# Designing a nanobody against a DUF6894 domain-containing protein

The target was a DUF6894 domain-containing protein from Hyphomicrobiales.

Target sequence: MPRYFFHARVDGDLIPDREGFELRDADQAWRAATAVAVDLVEGESAGVALSIVIVVDDGAGNIVLEMPVSEAIASLDCPPRSN

Starting nanobody, numbered sequentially along the chain: EVQLLESGGGLVQAGDSLRLSCAASGRLFEYLVMGWFRQAPGKEREFVAAISRSGGSTYYADSVKGRFTISRDNAKNTVYLQMNSLKPEDTAIYYCAALIYYGRSRPINPASAAYWGQGTQVTVSS

This is the structural model for those sequences.
């Protein structure tokens, strides 16, 4: 399985994802980035998390997608919480 | 980039308390989940505690729950680990770590850390 890395960009600084996820393809990576965005805004950190852009690469230097957390959350129209 | 520097380690007796500090450089601290890991001789590095970006949520390994308290001061770019009721089995090098992700999609483990400190030794004698 390909491994995709979900870096976080804040004001031009990149916080590296050193672990990555093994995912079938870029379509699954796109869905995983949305789940990552939800995890980032959980709890009291929602304010600062909205400034983060998730930058996904394929480990070969190719950027597969860039997903602003604020846009991901807005497109989900207030996703249901587990509790 | 972020540089992490731990302090506060030392030699203490069983039952004593210690407070570890980790100072972070740069402007990214408020975006990071902060945590403590430890490594005893001959063992793998293991999770101890983590704290959310705002400090609103804390997480602990079962072995330290009720004895250790993690906290952070975002104005000072510092995370703390208050260690009470120390036991000889708490003897280890304690590492400060910074993470971007924690939660359902990414469990906290050593591979999750984006940045590491150099470590501070804690030795608890009986």
């Amino acid at each position: 399985m390909p491994r995709y890395f979900f870096h976080a960009r804040v004001d031009g600084d990149l916080i590296p994802d050193r672990e990555g996820f093994e995912l079938r393809d870029a379509d699954q990576a796109w869905r995983a980035a949305t789940a990552v965005a939800v995890d980032l805004v959980e709890g009291e950190s929602a304010g600062v998390a909205l400034s983060i852009v998730i930058v996904v690469d394929d480990g070969a230097g190719n950027i597969v997608l860039e997903m602003p957390v604020s846009e991901a959350i807005a497109s989900l129209d207030c996703p249901p919480r587990s509790n | 980039e972020v540089q992490l520097l731990e302090s506060g380690g030392g030699l203490v007796q069983a039952g004593d308390s210690l407070r570890l500090s980790c100072a972070a450089s740069g402007r990214l601290f408020e975006y990071l989940v902060m945590g403590w890991f430890r490594q005893a001789p001959g063992k793998e590095r293991e999770f101890v505690a983590a704290i959310s970006r705002s400090g609103g949520s804390t997480y602990y390994a079962d072995s330290v729950k009720g004895r250790f308290t993690i906290s952070r001061d975002n104005a000072k770019n510092t995370v703390y680990l208050q260690m009470n009721s120390l036991k000889p089995e708490d003897t280890a090098i304690y590492y400060c770590a910074a993470l971007i992700y924690y939660g359902r999609s990414r469990p906290i483990n050593p591979a999750s850390a984006a940045y590491w400190g150099q470590g501070t030794q804690v030795t608890v004698s009986s």

All structures and binding outcomes described here were predicted by computer, and none was measured.

## CDR contacts with the target's strands and helices

The first design changed leucine 32 to lysine in CDR1 and glycine 103 to arginine in CDR3. It was a far poorer predicted binder than the parent sequence (the best design so far), and no reliable complex emerged. The binder's Leu32 had rested on the target's Ile15, while its Gly103 had only brushed the target's Asp39. A charge beside a hydrophobic side chain could have been costly, as could bulk in place of glycine.

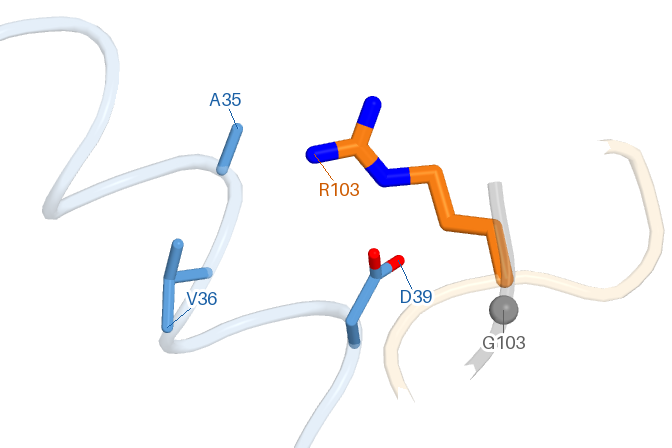
Glycine 103 to arginine, overlaid on the parent's pose near target Ala35, Val36 and Asp39, with the old residue gray, the new one orange and the target's residues blue. Only one of the repeated predictions is pictured each time, with dashes for its possible hydrogen bonds; the text counts only contacts that most of the models share.

The next design combined glutamate 30 to tryptophan and tyrosine 31 to isoleucine in CDR1 with tyrosine 101 to tryptophan in CDR3. Predicted affinity was much lower. Binder Trp30 lay against target Val48 and Ile52, and binder Ile31 traded target Val10 and Val48 for Leu40 and Ile52. The new Trp101 reached target Phe21 but lacked the tyrosine's hydrogen bond to the backbone of target Phe6. The nanobody also shifted, forming polar links to target Asp39 and Glu19 while losing others to Leu40, Glu42 and Glu44. The added hydrophobic contact apparently did not repay this displacement.

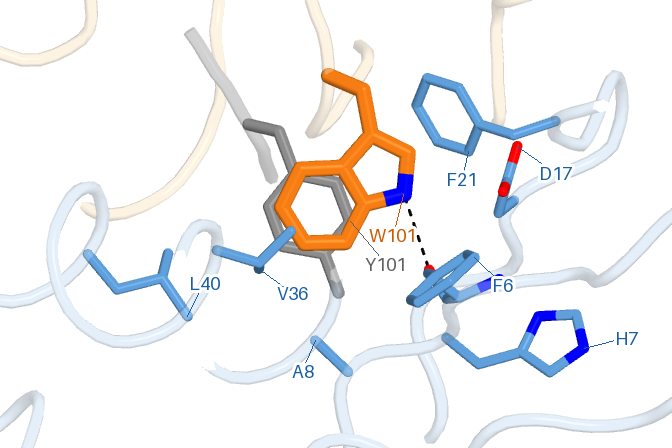
Tyrosine 101 to tryptophan, with target residues including Phe6, Phe21 and Val36.

Within CDR3, isoleucine 100 to leucine, arginine 106 to serine and tyrosine 115 to glutamine were strongly disfavored by the calculation, which found no dependable binding mode. Binder Ile100 had contacted target Ala8 and Ile15, and binder Tyr115 had covered target Pro16. The binder's Arg106 had formed salt bridges with target Asp17 and Glu19 and leaned on target Phe21. Serine has neither the charge nor the reach for that role, although all three mutations may have contributed.

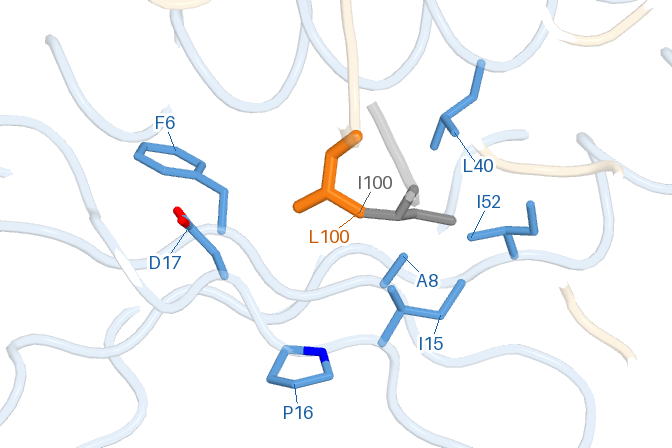
Isoleucine 100 to leucine, near target Ala8, Ile15 and Leu40.

Changing arginine 53 to tyrosine in CDR2 and serine 105 to aspartate in CDR3 had a large negative predicted effect. Binder Arg53 had hydrogen-bonded to the backbone of target Leu40, whereas the tyrosine lay against target Glu44. Binder Ser105 had hydrogen-bonded to target Asp39, but the aspartate kept no lasting contact, plausibly because like charges repel. New hydrogen bonds formed to target Glu19, while the salt bridge from binder Arg104 to target Glu42 disappeared.

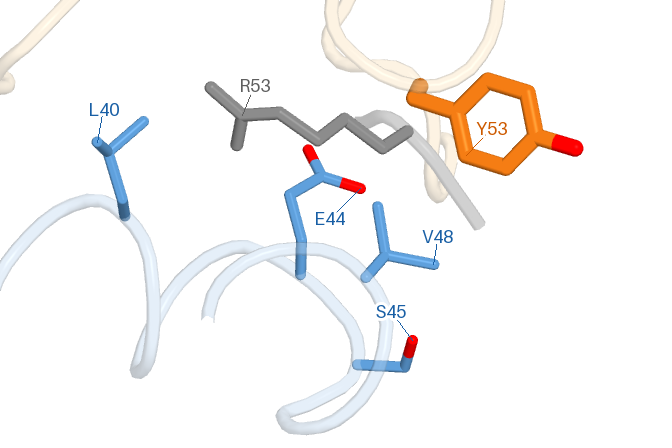
Arginine 53 to tyrosine, beside target Leu40, Glu44 and Ser45.

## The end of CDR3 and the edges of the interface

Asparagine 109 to serine with tyrosine 115 to methionine, both in CDR3, gave a poorer predicted binder. Position 109 lost its faint contact with target Glu19. The methionine left target Pro16 and only grazed target Ile15, suggesting that a flexible chain was a poor substitute for a flat ring. Hydrogen bonds from binder Arg27 to target Asp11 and from the binder's Ser105 backbone to target Asp39 were also lost.

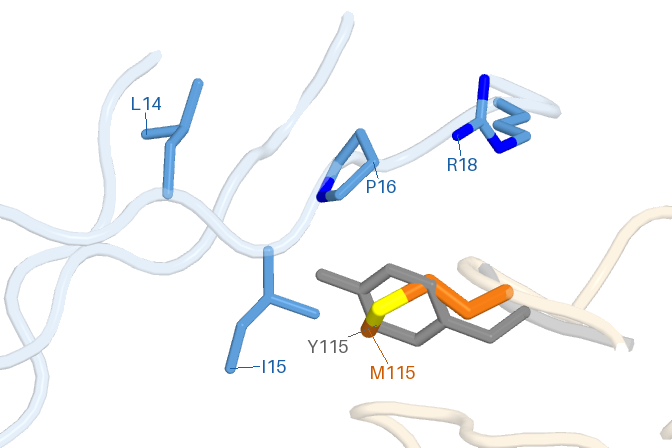
Tyrosine 115 to methionine, near target Ile15 and Pro16.

When tyrosine 31 to aspartate was paired with glycine 103 to proline, predicted affinity was far lower, and the nanobody could not be placed with confidence. Binder Tyr31 had covered target Val10 and Val48, a nonpolar surface ill suited to a carboxylate. Proline may also have forced an awkward shape on CDR3 near target Asp39.

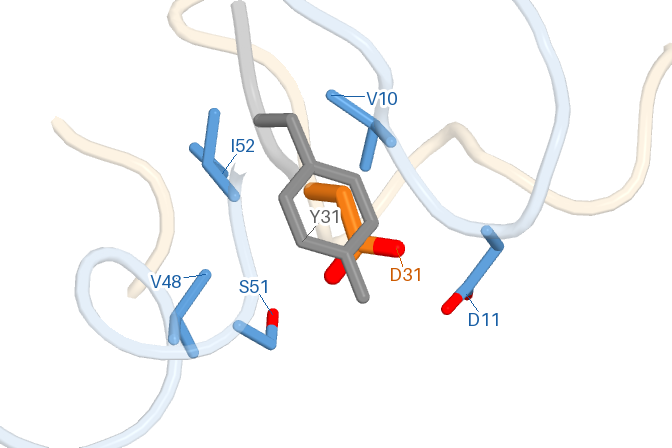
Tyrosine 31 to aspartate, near target Val10, Asp11 and Val48.

Tyrosine 115 to lysine, made alone, had a negative predicted effect. The tyrosine's contact with target Pro16 vanished, and the lysine found no stable partner. Aromatic rings often stack well on proline, so the loss of that pairing was the likely cause.

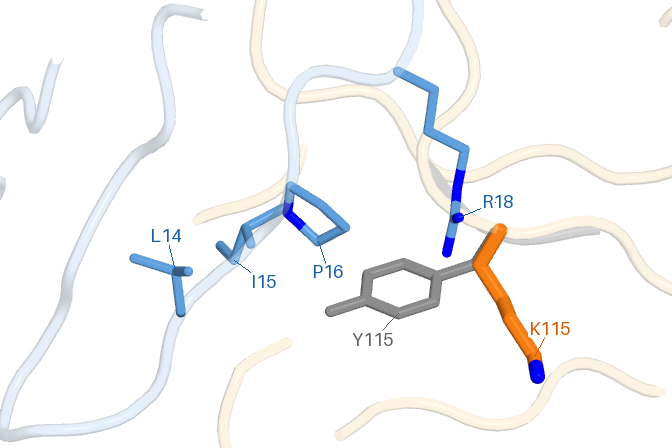
Tyrosine 115 to lysine, beside target Ile15, Pro16 and Arg18.

In CDR2, serine 57 to arginine left predicted affinity essentially unchanged. The serine had made no persistent contact, and the arginine reached target Gly43 without forming a salt bridge to the neighboring Glu42. Placing a positive charge near an acidic residue was evidently not enough, and the serine was retained.

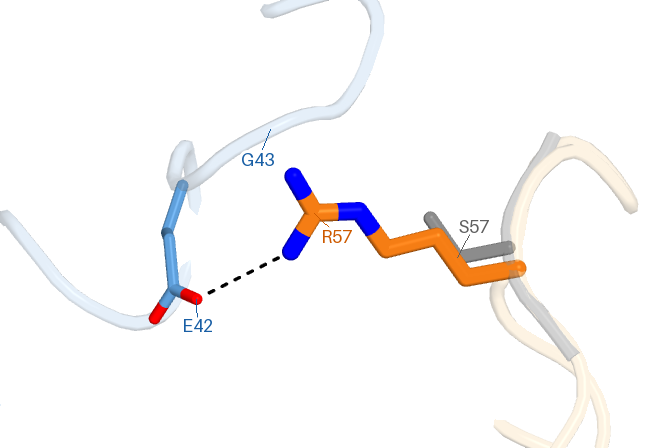
Serine 57 to arginine, near target Glu42 and Gly43.

Another design changed alanine 111 to glutamate, alanine 113 to glutamate and tyrosine 115 to glutamate. The calculation strongly disfavored it and gave no trustworthy pose. In the parent sequence, these CDR3 positions had respectively rested on target Glu19, skimmed Arg18 and covered Pro16. Although the target's Arg18 offered a positive charge, its Asp17 and Glu19 probably repelled the acidic cluster, and the ring over its proline was gone too.

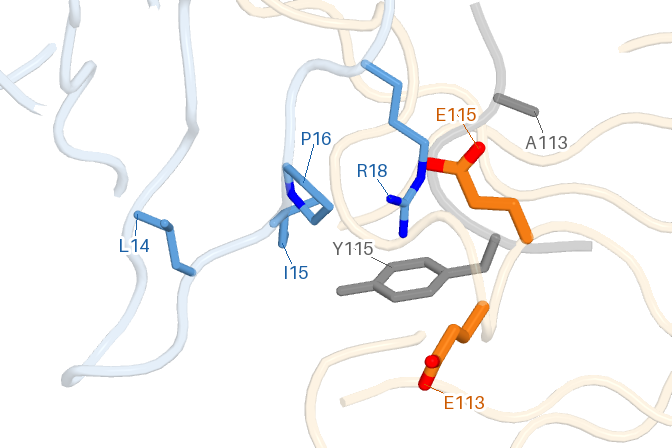
Tyrosine 115 to glutamate and alanine 113 to glutamate, overlaid on the parent's pose near target Pro16 and Arg18.

Serine 105 to lysine together with alanine 113 to glutamate made a much poorer predicted binder, again without a credible complex. On charge alone, the lysine might have suited target Asp39 and the glutamate target Arg18. However, binder Ser105 had held that aspartate through both backbone and side chain, a close arrangement that a long lysine may have disrupted. Neither mutation was tested separately.

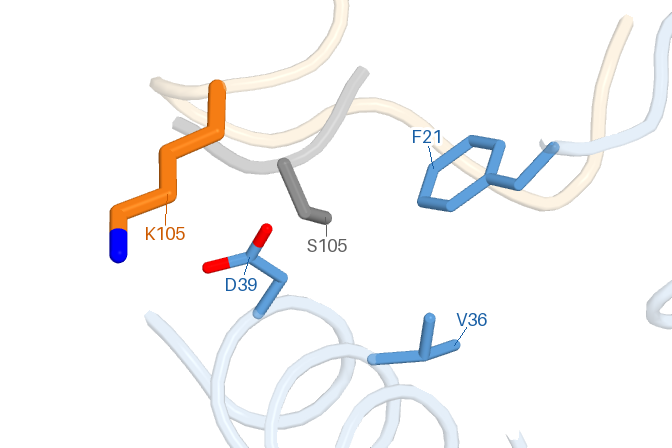
Serine 105 to lysine, overlaid on the parent's pose near target Phe21, Val36 and Asp39.

## CDR3 around the target's Ile15

The predicted effect of isoleucine 100 to phenylalanine with glycine 103 to tyrosine was negative. Binder Phe100 kept the contacts with target Ala8 and Ile15 and added Leu40 and Ile52, while binder Tyr103 met target Phe21. A hydrogen bond to target Glu19 appeared, but the binder's Arg53, Arg104 and Ser105 lost polar links to target Leu40, Glu42 and Asp39, respectively. Those losses may have outweighed the extra packing, though either ring could have caused them.

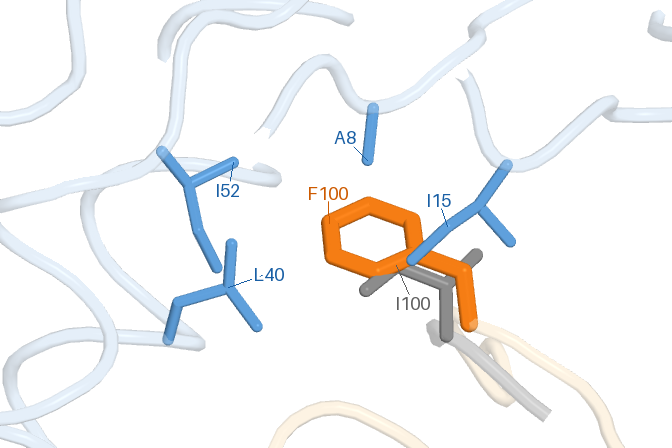
Isoleucine 100 to phenylalanine, among target Ala8, Ile15, Leu40 and Ile52.

Tyrosine 115 to tryptophan gave a better predicted binder. The tyrosine had covered target Pro16, and the larger indole spanned both Pro16 and Ile15. Because this was the only mutation, the gain belonged to it and probably came from burying more nonpolar surface. This design became the parent sequence.

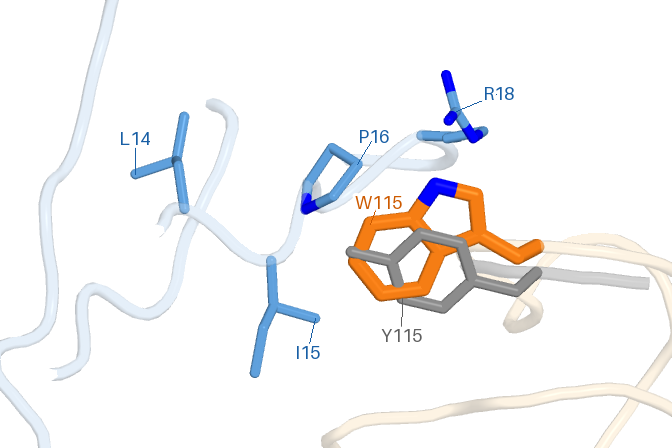
Tyrosine 115 to tryptophan, against target Ile15 and Pro16.

On that background, isoleucine 100 to tryptophan with alanine 113 to valine was favored by the calculation. Binder Trp100 extended the isoleucine's contacts with target Ala8 and Ile15 to Phe6, His7, Val36 and Leu40, filling a site between strands and helix. It also hydrogen-bonded to the backbone of target Phe6, which neither isoleucine nor phenylalanine side chains can do. Binder Val113, like the alanine, scarcely reached target Arg18, and binder Tyr31 picked up target Ser51. The tryptophan was the likelier contributor, but it was not isolated. Both mutations were carried forward.

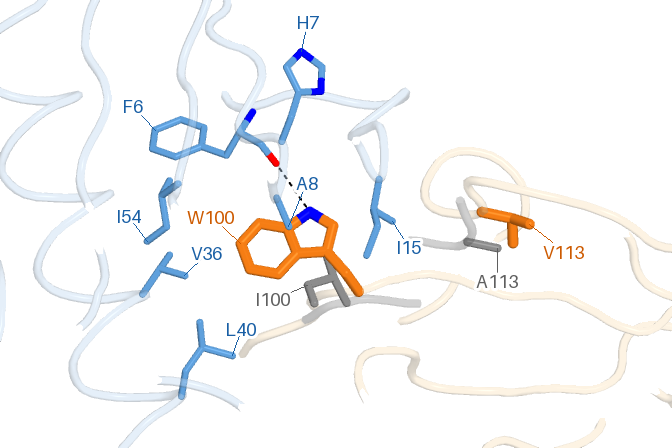
Isoleucine 100 to tryptophan and alanine 113 to valine, with target residues including Phe6, Ala8, Ile15, Val36 and Leu40.

## The rim of the interface

Predicted affinity was higher after glutamate 30 to arginine in CDR1, with leucine 99 to asparagine and proline 110 to aspartate in CDR3. The mutated residues' contacts did not explain this: position 30 still only grazed target Val48, and the other two had no lasting target contact before or after. Elsewhere, binder Tyr101 gained contact with target Leu40 and binder Asn109 hydrogen-bonded to target Glu19, while binder Tyr31 left target Ser51. An indirect effect on loop shape was possible. All three mutations entered the parent sequence.

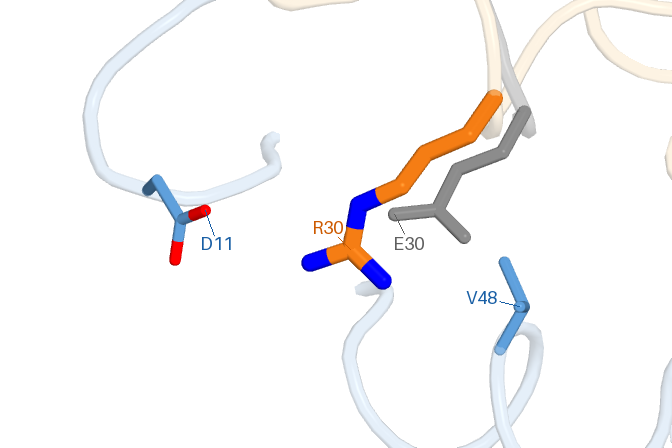
Glutamate 30 to arginine, near target Asp11 and Val48.

A design with serine 52 to leucine and glycine 56 to proline in CDR2, plus glycine 103 to serine, was heavily disfavored by the calculation. Binder Ser52 had hydrogen-bonded to target Glu44, which leucine could only lean against, and the proline lost the glycine's slight contact with that glutamate. Binder Ser103 reached target Phe21 and binder Arg106 gained packing with target Glu19. However, binder Arg104 lost bonds to target Asp39 and Glu42, and binder Asn109 its bond to target Glu19. Weakening of this polar network probably mattered.

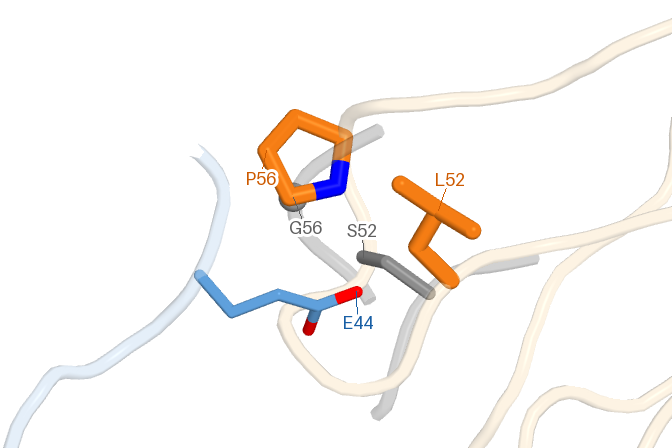
Serine 52 to leucine and glycine 56 to proline, near target Glu44.

Glycine 56 to phenylalanine with serine 57 to asparagine was about neutral in the calculation, and the parent sequence was kept. The original residues had only skimmed target Glu44, and neither replacement held a contact. This part of CDR2 seemed to contribute little directly.

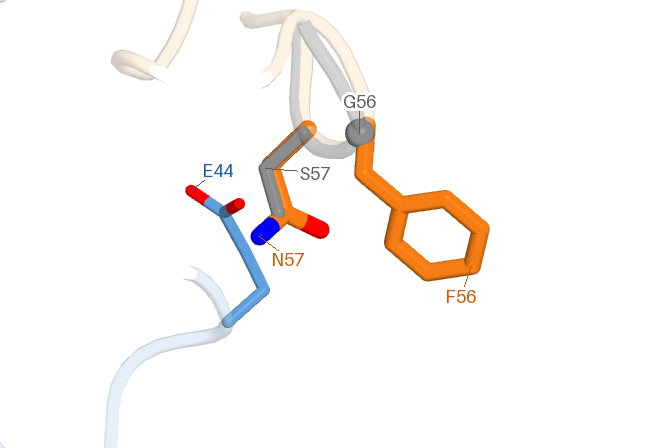
Serine 57 to asparagine and glycine 56 to phenylalanine, near target Glu44.

Serine 112 to threonine with tryptophan 115 to tyrosine had a strongly negative predicted effect. Binder Ser112 had lightly touched the target from Pro16 to Glu19, whereas the threonine pressed against Glu19. The tyrosine kept target Ile15 but lost Pro16. The binder's Arg106 and Asn109 both lost their bonds to target Glu19, and its Arg104 lost a backbone hydrogen bond to target Asp39. The smaller ring fitted the earlier comparison at position 115, but crowding by the threonine may also have contributed.

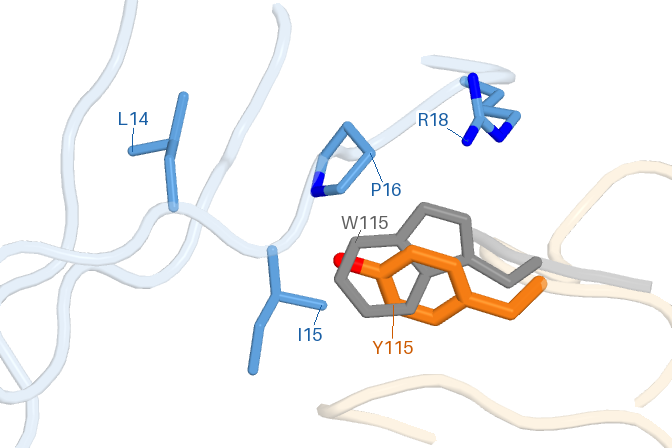
Tryptophan 115 to tyrosine, beside target Ile15 and Pro16.

## The whole interface

The best design carried Arg30, Asn99, Trp100, Asp110, Val113 and Trp115. It was a far better predicted binder than the starting nanobody, and its interface was modelled with confidence.

Final sequence: EVQLLESGGGLVQAGDSLRLSCAASGRLFRYLVMGWFRQAPGKEREFVAAISRSGGSTYYADSVKGRFTISRDNAKNTVYLQMNSLKPEDTAIYYCAANWYYGRSRPINDASVAWWGQGTQVTVSS

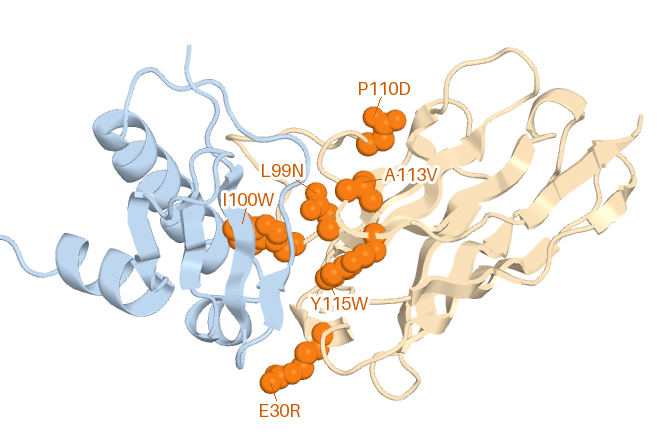
The final complex, with the target pale blue, the binder pale orange and side chains that differ from the start shown as orange spheres.

## What this target wants from a binder

The predictions favored large aromatic side chains at two CDR3 positions. Binder Trp100 filled the site lined by target Phe6, Ala8, Ile15, Val36, Leu40, Ile52 and Ile54 while donating a hydrogen bond to the target's backbone. Binder Trp115 covered target Ile15 and Pro16, and at this position single mutations ranked tryptophan above tyrosine and tyrosine above lysine. The binder's Tyr31, Leu32 and Tyr101 supplied further hydrophobic contact, with the two tyrosines also hydrogen-bonding to target Asp11 and Asp39, respectively.

Around this core, the favored designs met the target's acidic residues with arginines and hydrogen-bond donors. Binder Arg27 paired with target Asp13, binder Arg104 with target Asp39 and Glu42, and binder Arg106 with target Asp17 and Glu19. The binder's Ser52 and Ser54 held target Glu44, and its Asn109 held target Glu19.

The predictions disfavored designs that put charges on hydrophobic contacts, added acidic residues facing the target's own, or gained packing at the expense of the polar network. Every design that replaced binder Gly103 or Ser105 also fared worse, although always alongside other mutations, so keeping both is a precaution suggested by the calculations.